Engineer: The target is a bacterial thioredoxin family protein: MSIFNLKKEKSTEKKSTGENVSENINKSNSTSCLSIKILGSGCDKCDDLKNNTDEAIKELNINATVEHVEDLVEIVKYGVMSSPALVVNEKVVSLGRVLKKQEVEEILKKYI

The starting binder is a nanobody: EVQLVESGGGLVQAGGSLRLSCVASGITIANAQLAWYRQPPGNERDWVATIDNLMILYADSVKGRFTVSRDNAKNTLYLQMNSLEPEDTATYYCWDDDNEIWGQGTLVTVSS

The two are predicted to dock like this:
Amino acid sequence: MSIFNLKKEKSTEKKSTGENVSENINKSNSTSCLSIKILGSGCDKCDDLKNNTDEAIKELNINATVEHVEDLVEIVKYGVMSSPALVVNEKVVSLGRVLKKQEVEEILKKYI
Amino acid sequence: EVQLVESGGGLVQAGGSLRLSCVASGITIANAQLAWYRQPPGNERDWVATIDNLMILYADSVKGRFTVSRDNAKNTLYLQMNSLEPEDTATYYCWDDDNEIWGQGTLVTVSS
């Protein structure tokens, strides 16, 4: 039984939708930055995957950010149960394995 | 004991087709993380294709010509090779990523 509400706030505020979209610079160039995350804590396999991913980014000469996420609270937000995991633009693309450089390259090519 | 046994290699003329098989024992191939590699004479072992439950990936040199597939009832991984070129001459290996096991290889020779 909830005891939060002796009295409910009366007015229901409508949620303001929408960000102020202030940027109107439309550039049709391939400099969109990929968001790459390696999920996993304290493992040699995680380090290997990160190294292979860094090498793939360098060889493809692509614009990407790479983050090694080791905080378990952050990791569970992706719903993954196996490490290391590879996440590209918030989409889980690999679970529980160390992708080789060439495998990472083929995955990343789908985004560029 | 996990074992991978490749077969189906042989001599084929350029432009021809060949299907390789990799029969697995000791694992269930349906959920395995598997790959094909090849080693051209006098060269390093090169990645060809990868299959797991999330994706199928191909090296650029074989895209559109090679197709990987699984037959779960026969516990067998296949590599269908079409439009073969002399540069495809190599010993082809099946790889199981989870157990880090190679097959013994099967030789493919493509004559011009």
């Amino acid at each position: 039984m909830s005891i939060f509400n002796l009295k409910k706030e009366k007015s229901t505020e409508k949620k303001s939708t929408g960000e102020n979209v202030s940027e109107n610079i439309n550039k049709s160039n391939s400099t969109s930055c990929l968001s790459i995350k390696i999920l996993g804590s304290g493992c040699d396999k995680c380090d290997d995957l990160k190294n292979n991913t860094d090498e793939a980014i360098k060889e493809l000469n692509i614009n990407a950010t790479v983050e090694h996420v080791e905080d378990l609270v952050e990791i569970v937000k992706y719903g993954v149960m196996s490490s290391p995991a590879l996440v590209v633009n918030e989409k889980v693309v690999s679970l529980g394995r160390v992708l080789k450089k060439q495998e990472v390259e083929e995955i990343l090519k789908k985004y560029i | 004991e996990v074992q991978l046994v490749e077969s189906g290699g042989g001599l084929v003329q350029a432009g021809g087709s060949l299907r390789l098989s990799c029969v697995a024992s000791g694992i269930t191939i349906a959920n395995a993380q598997l790959a094909w590699y090849r080693q051209p004479p006098g060269n390093e072992r090169d990645w060809v294709a990868t299959i797991d439950n999330l994706m199928i990936l191909y090296a650029d040199s074989v895209k559109g010509r090679f197709t990987v597939s699984r037959d779960n009832a026969k516990n067998t991984l296949y590599l269908q090779m079409n439009s073969l070129e002399p540069e495809d001459t190599a010993t082809y290996y099946c790889w199981d990523d989870d157990n880090e096991i190679w097959g013994q290889g099967t030789l493919v020779t493509v004559s011009s």

Where do they meet?

Analyst: The site spans a target strand at V93 to L95, a loop at R97 to K100, and a helix carrying Q102, E103, E106, I107, K109 and K110. Binder Q33, D52 and D97 gather around target R97, while binder W47, T50, M55 and L57 face the helix. Numbering is sequential along each chain. All structures and changes in binding here are predictions, not measurements.

Engineer: The starting binder is our template, the best design so far. What about I56V, L57F and Y58E in CDR2? L57 rests against target E103, E106 and I107, while I56 grazes target K110 and Y58 grazes E106.

Analyst: Predicted binding is greatly reduced, and no reliable complex emerges. Phenylalanine may crowd the helix, and the new glutamate may repel target E106, but these effects cannot be separated.

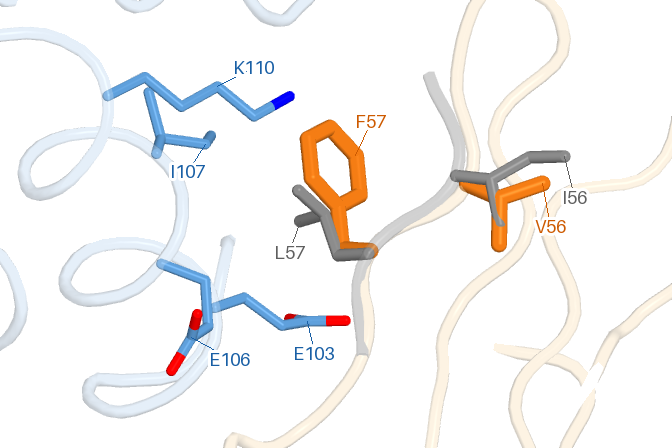
L57F and I56V laid onto the template's pose near target E103, E106, I107 and K110, with old side chains gray, new ones orange and target residues blue. In every panel, a dashed line is a polar contact in that particular model; the description keeps to bonds found in a majority of the models.

Engineer: How about Q33Y in CDR1 with N53D and M55F in CDR2? Q33 hydrogen-bonds to the backbone of target L95 and lies against R97, M55 touches target I107, and N53 has no lasting contact.

Analyst: Predicted affinity is much higher, so this becomes the template. Y33 lies against target R97, L99 and E103 and hydrogen-bonds to E103. F55 meets target S94 and L99, while D53 stays out of contact. Binder N31 gains a backbone hydrogen bond to target R97, binder D97 now pairs with target K100, and binder K63 nears the like-charged target K109. The rings plausibly cover target L99 better, though no single mutation can take the credit yet.

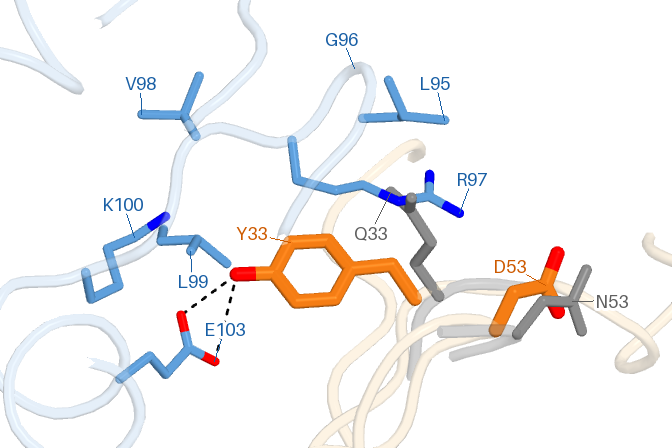
Q33Y and N53D, with target L95, R97, L99 and E103.

Engineer: In CDR3, D97 forms that salt bridge with target K100. What does D97Y do?

Analyst: It is predicted to weaken binding sharply. Y97 touches target K100 and hydrogen-bonds to E103, but the salt bridge is gone. Binder Y33 also loses its packing against target E103, and binder F55 leaves target S94. The new contacts apparently cannot repay the lost charge pair and disturbed neighbors.

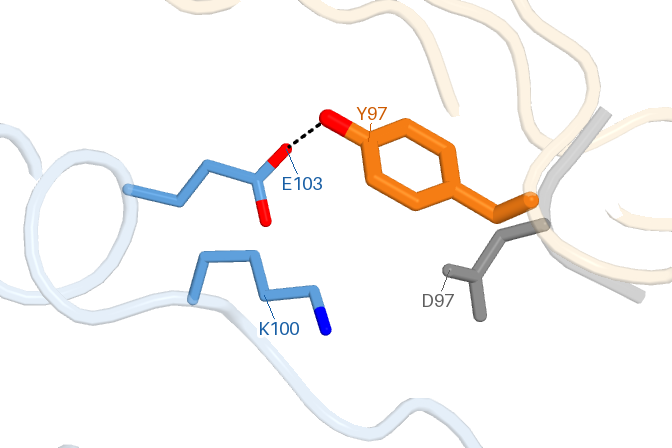
D97Y beside target K100 and E103.

Engineer: And L57I, where leucine lies along target E103, E106 and I107?

Analyst: Predicted affinity is lower. Isoleucine touches the same residues, and binder I56 even gains a backbone hydrogen bond to target K110. The contacts do not explain the loss, though branching nearer the backbone may fit the helix less well.

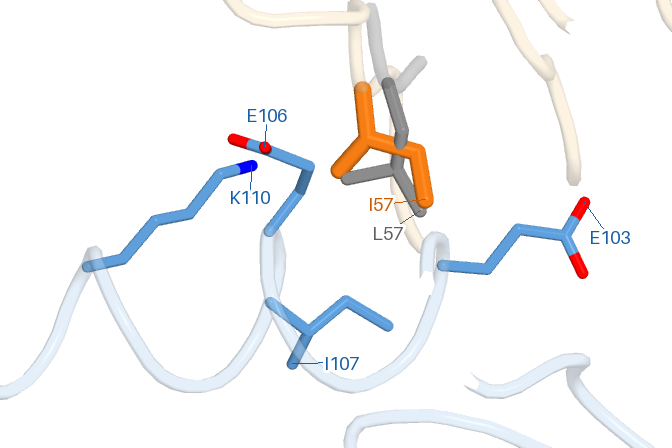
L57I with target E103, E106, I107 and K110.

Engineer: Consider L54F, L57S and Y58K. L54 contacts target V93, S94 and L95, L57 sits on the helix, and Y58 just brushes target E106.

Analyst: The predicted effect is strongly negative, with no dependable binding arrangement. Serine would give up most of leucine's nonpolar surface, and phenylalanine might crowd the strand. Any of the mutations could contribute.

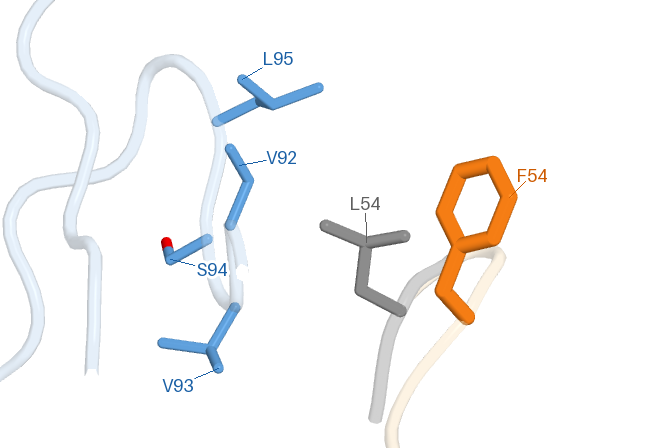
L54F laid onto the template's pose by target V92, V93, S94 and L95.

Engineer: What of Y33T, T50S and D98Y? Y33 spans target R97, L99 and E103, T50 touches and hydrogen-bonds to E103, and D98 in CDR3 forms a salt bridge with target R97.

Analyst: The set is computed to be highly unfavorable, and the binder's placement becomes uncertain. It removes a ring, a methyl group and a charge together, probably loosening the hold on both target E103 and R97.

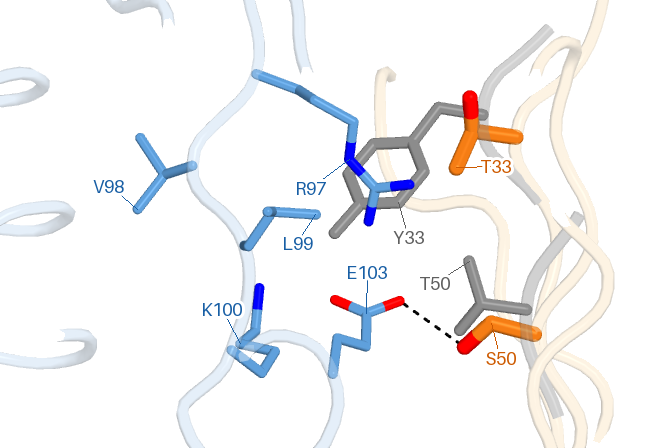
Y33T and T50S near target R97, L99 and E103.

Engineer: L57W puts a large ring where leucine meets target E103, E106 and I107. How does it fare?

Analyst: Predicted binding is greatly reduced, without a trustworthy complex. This mutation stands alone, so it suggests that being hydrophobic is not enough here. Tryptophan may be too bulky for the space against the helix.

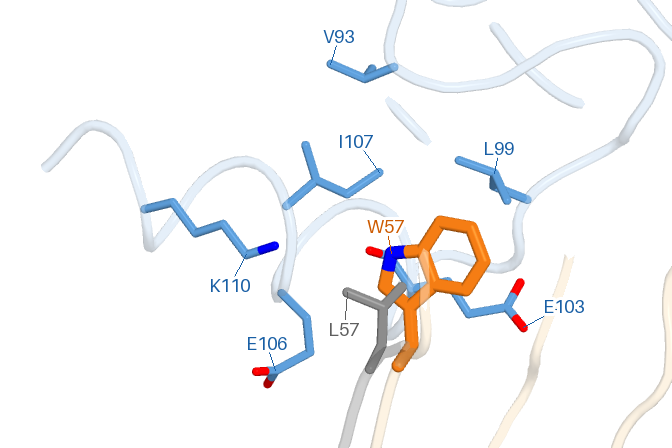
L57W among target L99, E103, E106 and I107.

Engineer: Suppose Y33Q and F55M restore the starting residues, alongside D97E. Y33 touches target R97, L99 and E103, F55 touches target S94 and L99, and D97 pairs with target K100.

Analyst: Predicted affinity is much lower. Q33 contacts only target R97, M55 returns to target I107, and E97 keeps the K100 bridge. Binder N31 and D98 lose their bonds to target R97, and binder K63 moves away from target K109. Since D53 remains, it seems unable to sustain the earlier gain without the rings, although D97E clouds that comparison.

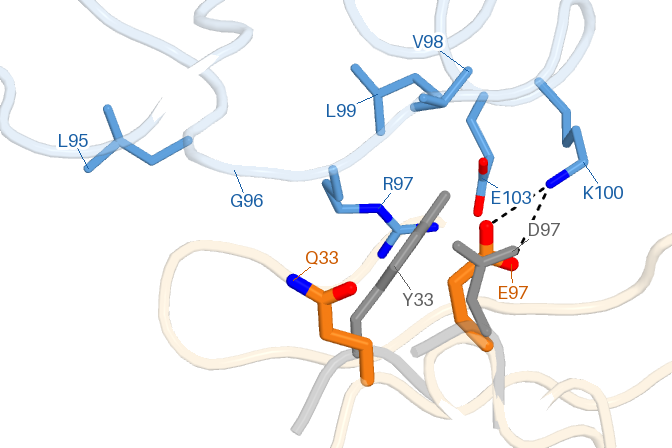
Y33Q and D97E, with target R97, L99, K100 and E103.

Engineer: L57 lies against the acidic target E103 and E106, as well as I107. What happens with L57K?

Analyst: It is predicted to weaken binding severely, and no convincing pose remains. Nearby acids do not guarantee a salt bridge. Leucine probably covers target I107 and the glutamates' carbon chains, a setting where a charged tip could be costly.

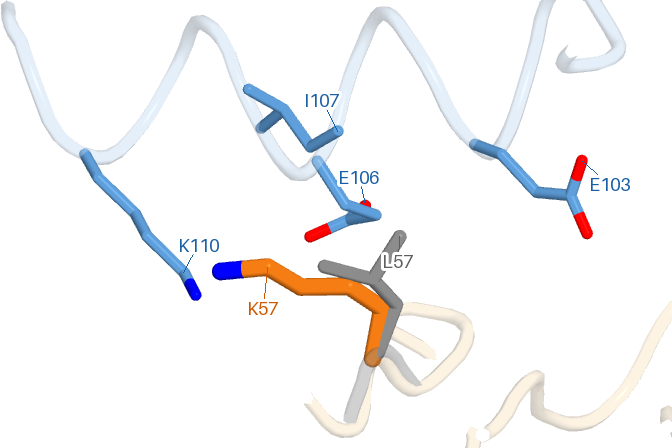
L57K laid onto the template's pose at target E103, E106, I107 and K110.

Engineer: Take Y33H, D52E and L57W. Y33 hydrogen-bonds to target E103, D52 in CDR2 has a salt bridge to target R97, and L57 contacts the helix.

Analyst: The predicted effect is strongly negative, and the complex cannot be placed reliably. L57W has a similar effect alone, so this says little about histidine at 33 or the longer acid at 52.

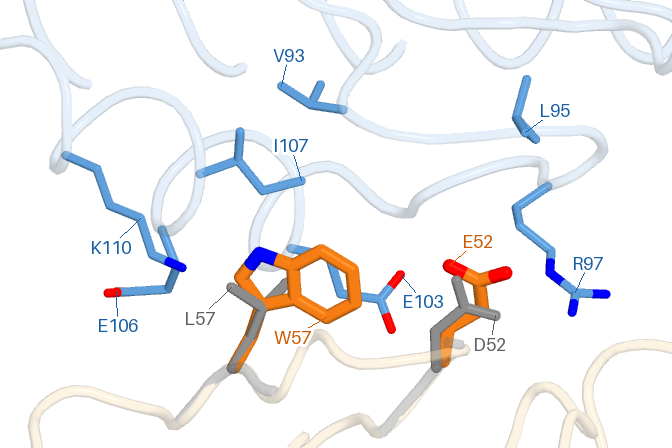
L57W and D52E laid onto the template's pose near target R97, E103, E106 and I107.

Engineer: A32 in CDR1 makes only glancing contact with target R97. What about A32G?

Analyst: Predicted binding is improved, and this design becomes the template. G32 still only grazes target R97, so the contacts offer no explanation. Glycine allows more backbone conformations and might help the neighboring binder N31 and Y33 settle.

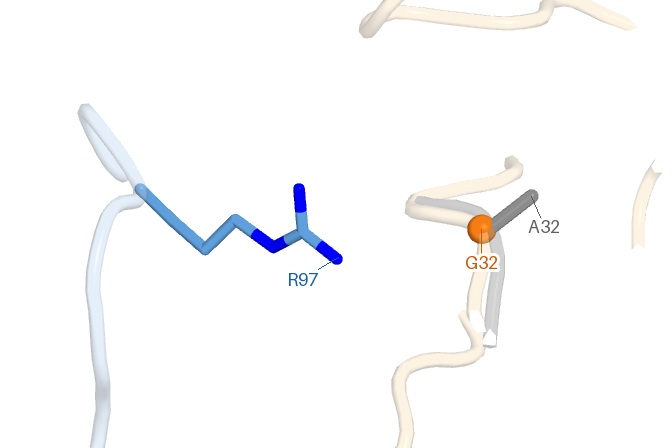
A32G near target R97, with the old binder laid onto the new pose.

Engineer: Y33F removes just the hydroxyl from the residue that rests on target R97, L99 and E103 and hydrogen-bonds to E103. What follows?

Analyst: Predicted affinity is lower. F33 keeps target R97 and L99 but loses both its bond and its packing with E103. Binder K63 also moves away from target K109, and that relief of like charges does not compensate. The hydroxyl appears to be useful in linking the ring to the helix.

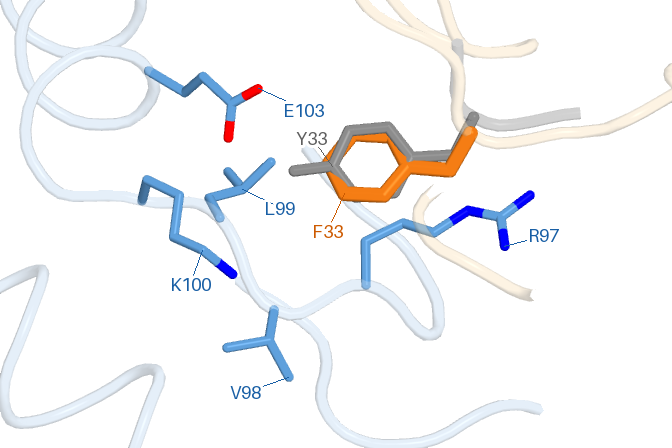
Y33F with target R97, L99 and E103.

Engineer: And Y33F combined with T50N and L54W? Y33 and T50 both hydrogen-bond to target E103, and L54 lies against target S94 and L95.

Analyst: That is computed to be very unfavorable, with no credible pose. The loss exceeds that of Y33F alone, implicating T50N, L54W or their combination with it. Disturbing both partners of target E103 could matter, as could bulk against the strand.

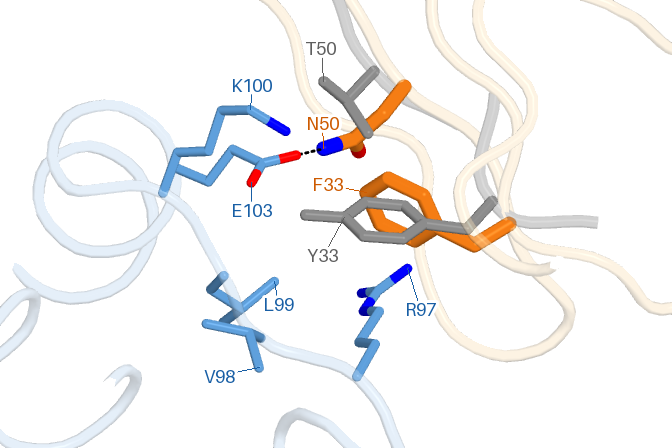
Y33F and T50N near target R97, L99 and E103.

Engineer: What does Y33R do, replacing the ring that reaches across target R97, L99 and E103?

Analyst: Predicted binding drops steeply, and the arrangement of the complex is unresolved. Arginine could in principle pair with target E103, but it would put positive charge near target R97 and K100 and remove the ring from L99.

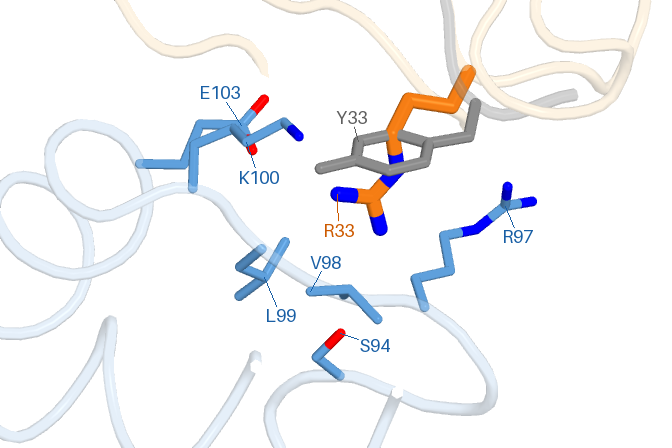
Y33R near target R97, L99, K100 and E103.

Engineer: T28 in CDR1 has no persistent contact with the target. How about T28S?

Analyst: Predicted binding is essentially unchanged, and the template keeps threonine. Serine makes no lasting contact either, so the missing methyl group probably matters little.

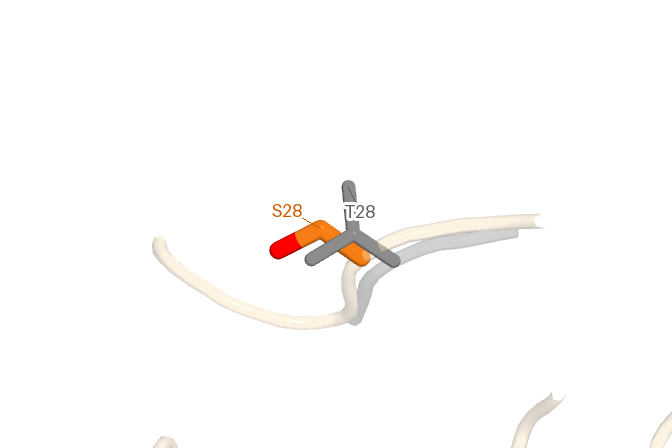
T28S, with no target residue close enough to be drawn.

Engineer: What about D97E alone, where aspartate pairs with target K100?

Analyst: The predicted effect is negative, though milder than with tyrosine. E97 retains the salt bridge, so the contacts leave the loss unexplained. The longer, more flexible side chain may hold the charge less favorably.

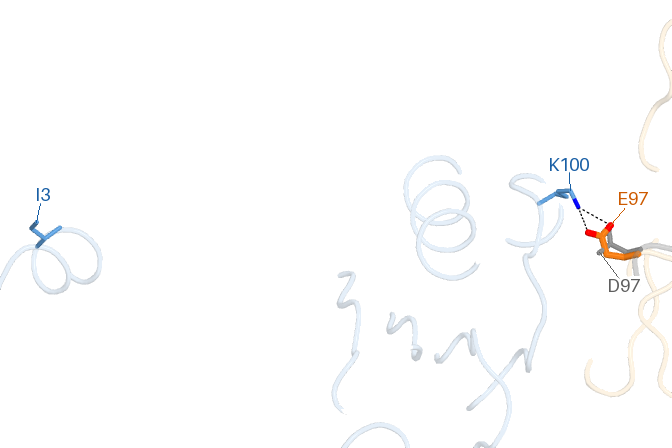
D97E with target I3 and K100.

Engineer: And Y33Q by itself, in place of the tyrosine that contacts target R97, L99 and E103?

Analyst: It is predicted to weaken binding greatly, leaving no dependable pose. Glutamine does support a pose in designs with binder M55, so its effect may depend on its surroundings. In this template, it probably cannot replace tyrosine's flat surface and reach toward target E103.

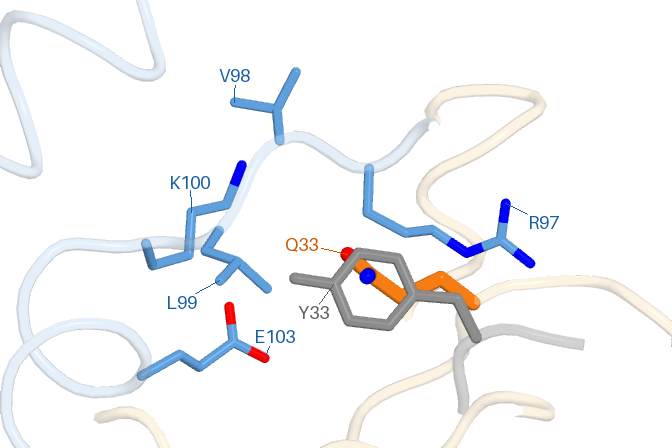
Y33Q near target R97, L99 and E103.

Engineer: Which design is best overall?

Analyst: The one carrying A32G, Q33Y, N53D and M55F. Its predicted affinity is much higher than the starting binder's, and its interface is modelled with confidence.

Its sequence is: EVQLVESGGGLVQAGGSLRLSCVASGITIANGYLAWYRQPPGNERDWVATIDDLFILYADSVKGRFTVSRDNAKNTLYLQMNSLEPEDTATYYCWDDDNEIWGQGTLVTVSS

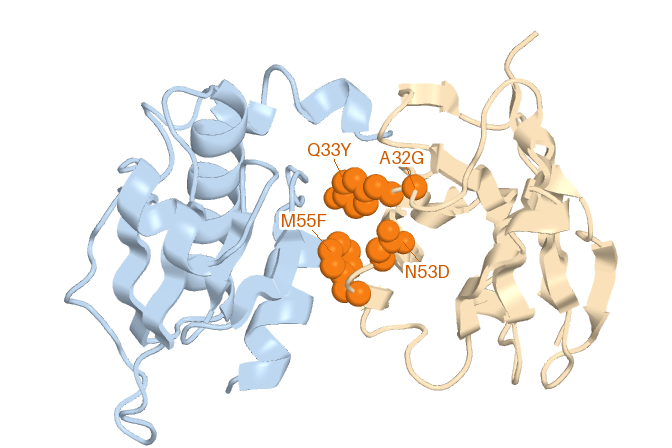
The whole final complex, with the target pale blue, the binder pale orange and side chains that differ from the start as orange spheres.

Engineer: What does this target want from a binder?

Analyst: The predictions favor tyrosine at binder 33, with its ring against target R97 and L99 and its hydroxyl bonded to E103, and glycine beside it at 32. They favor leucine at binder 57 against the helix, and aspartate at binder 97 facing target K100.

The best design also places binder L54 and F55 at the strand, T50 at target E103, and D52 and D98 at target R97, though none is tested alone. In the binder's framework, W47 rests on the helix, while D60 and K63 pair with target K109 and E106, each also lying near a like charge.

The predictions argue against losing the ring or hydroxyl at binder 33, adding bulk, charge or earlier branching at 57, and lengthening or removing the acid at 97. At 57 and 97, even close chemical relatives lower predicted affinity, which suggests that shape matters along with chemistry.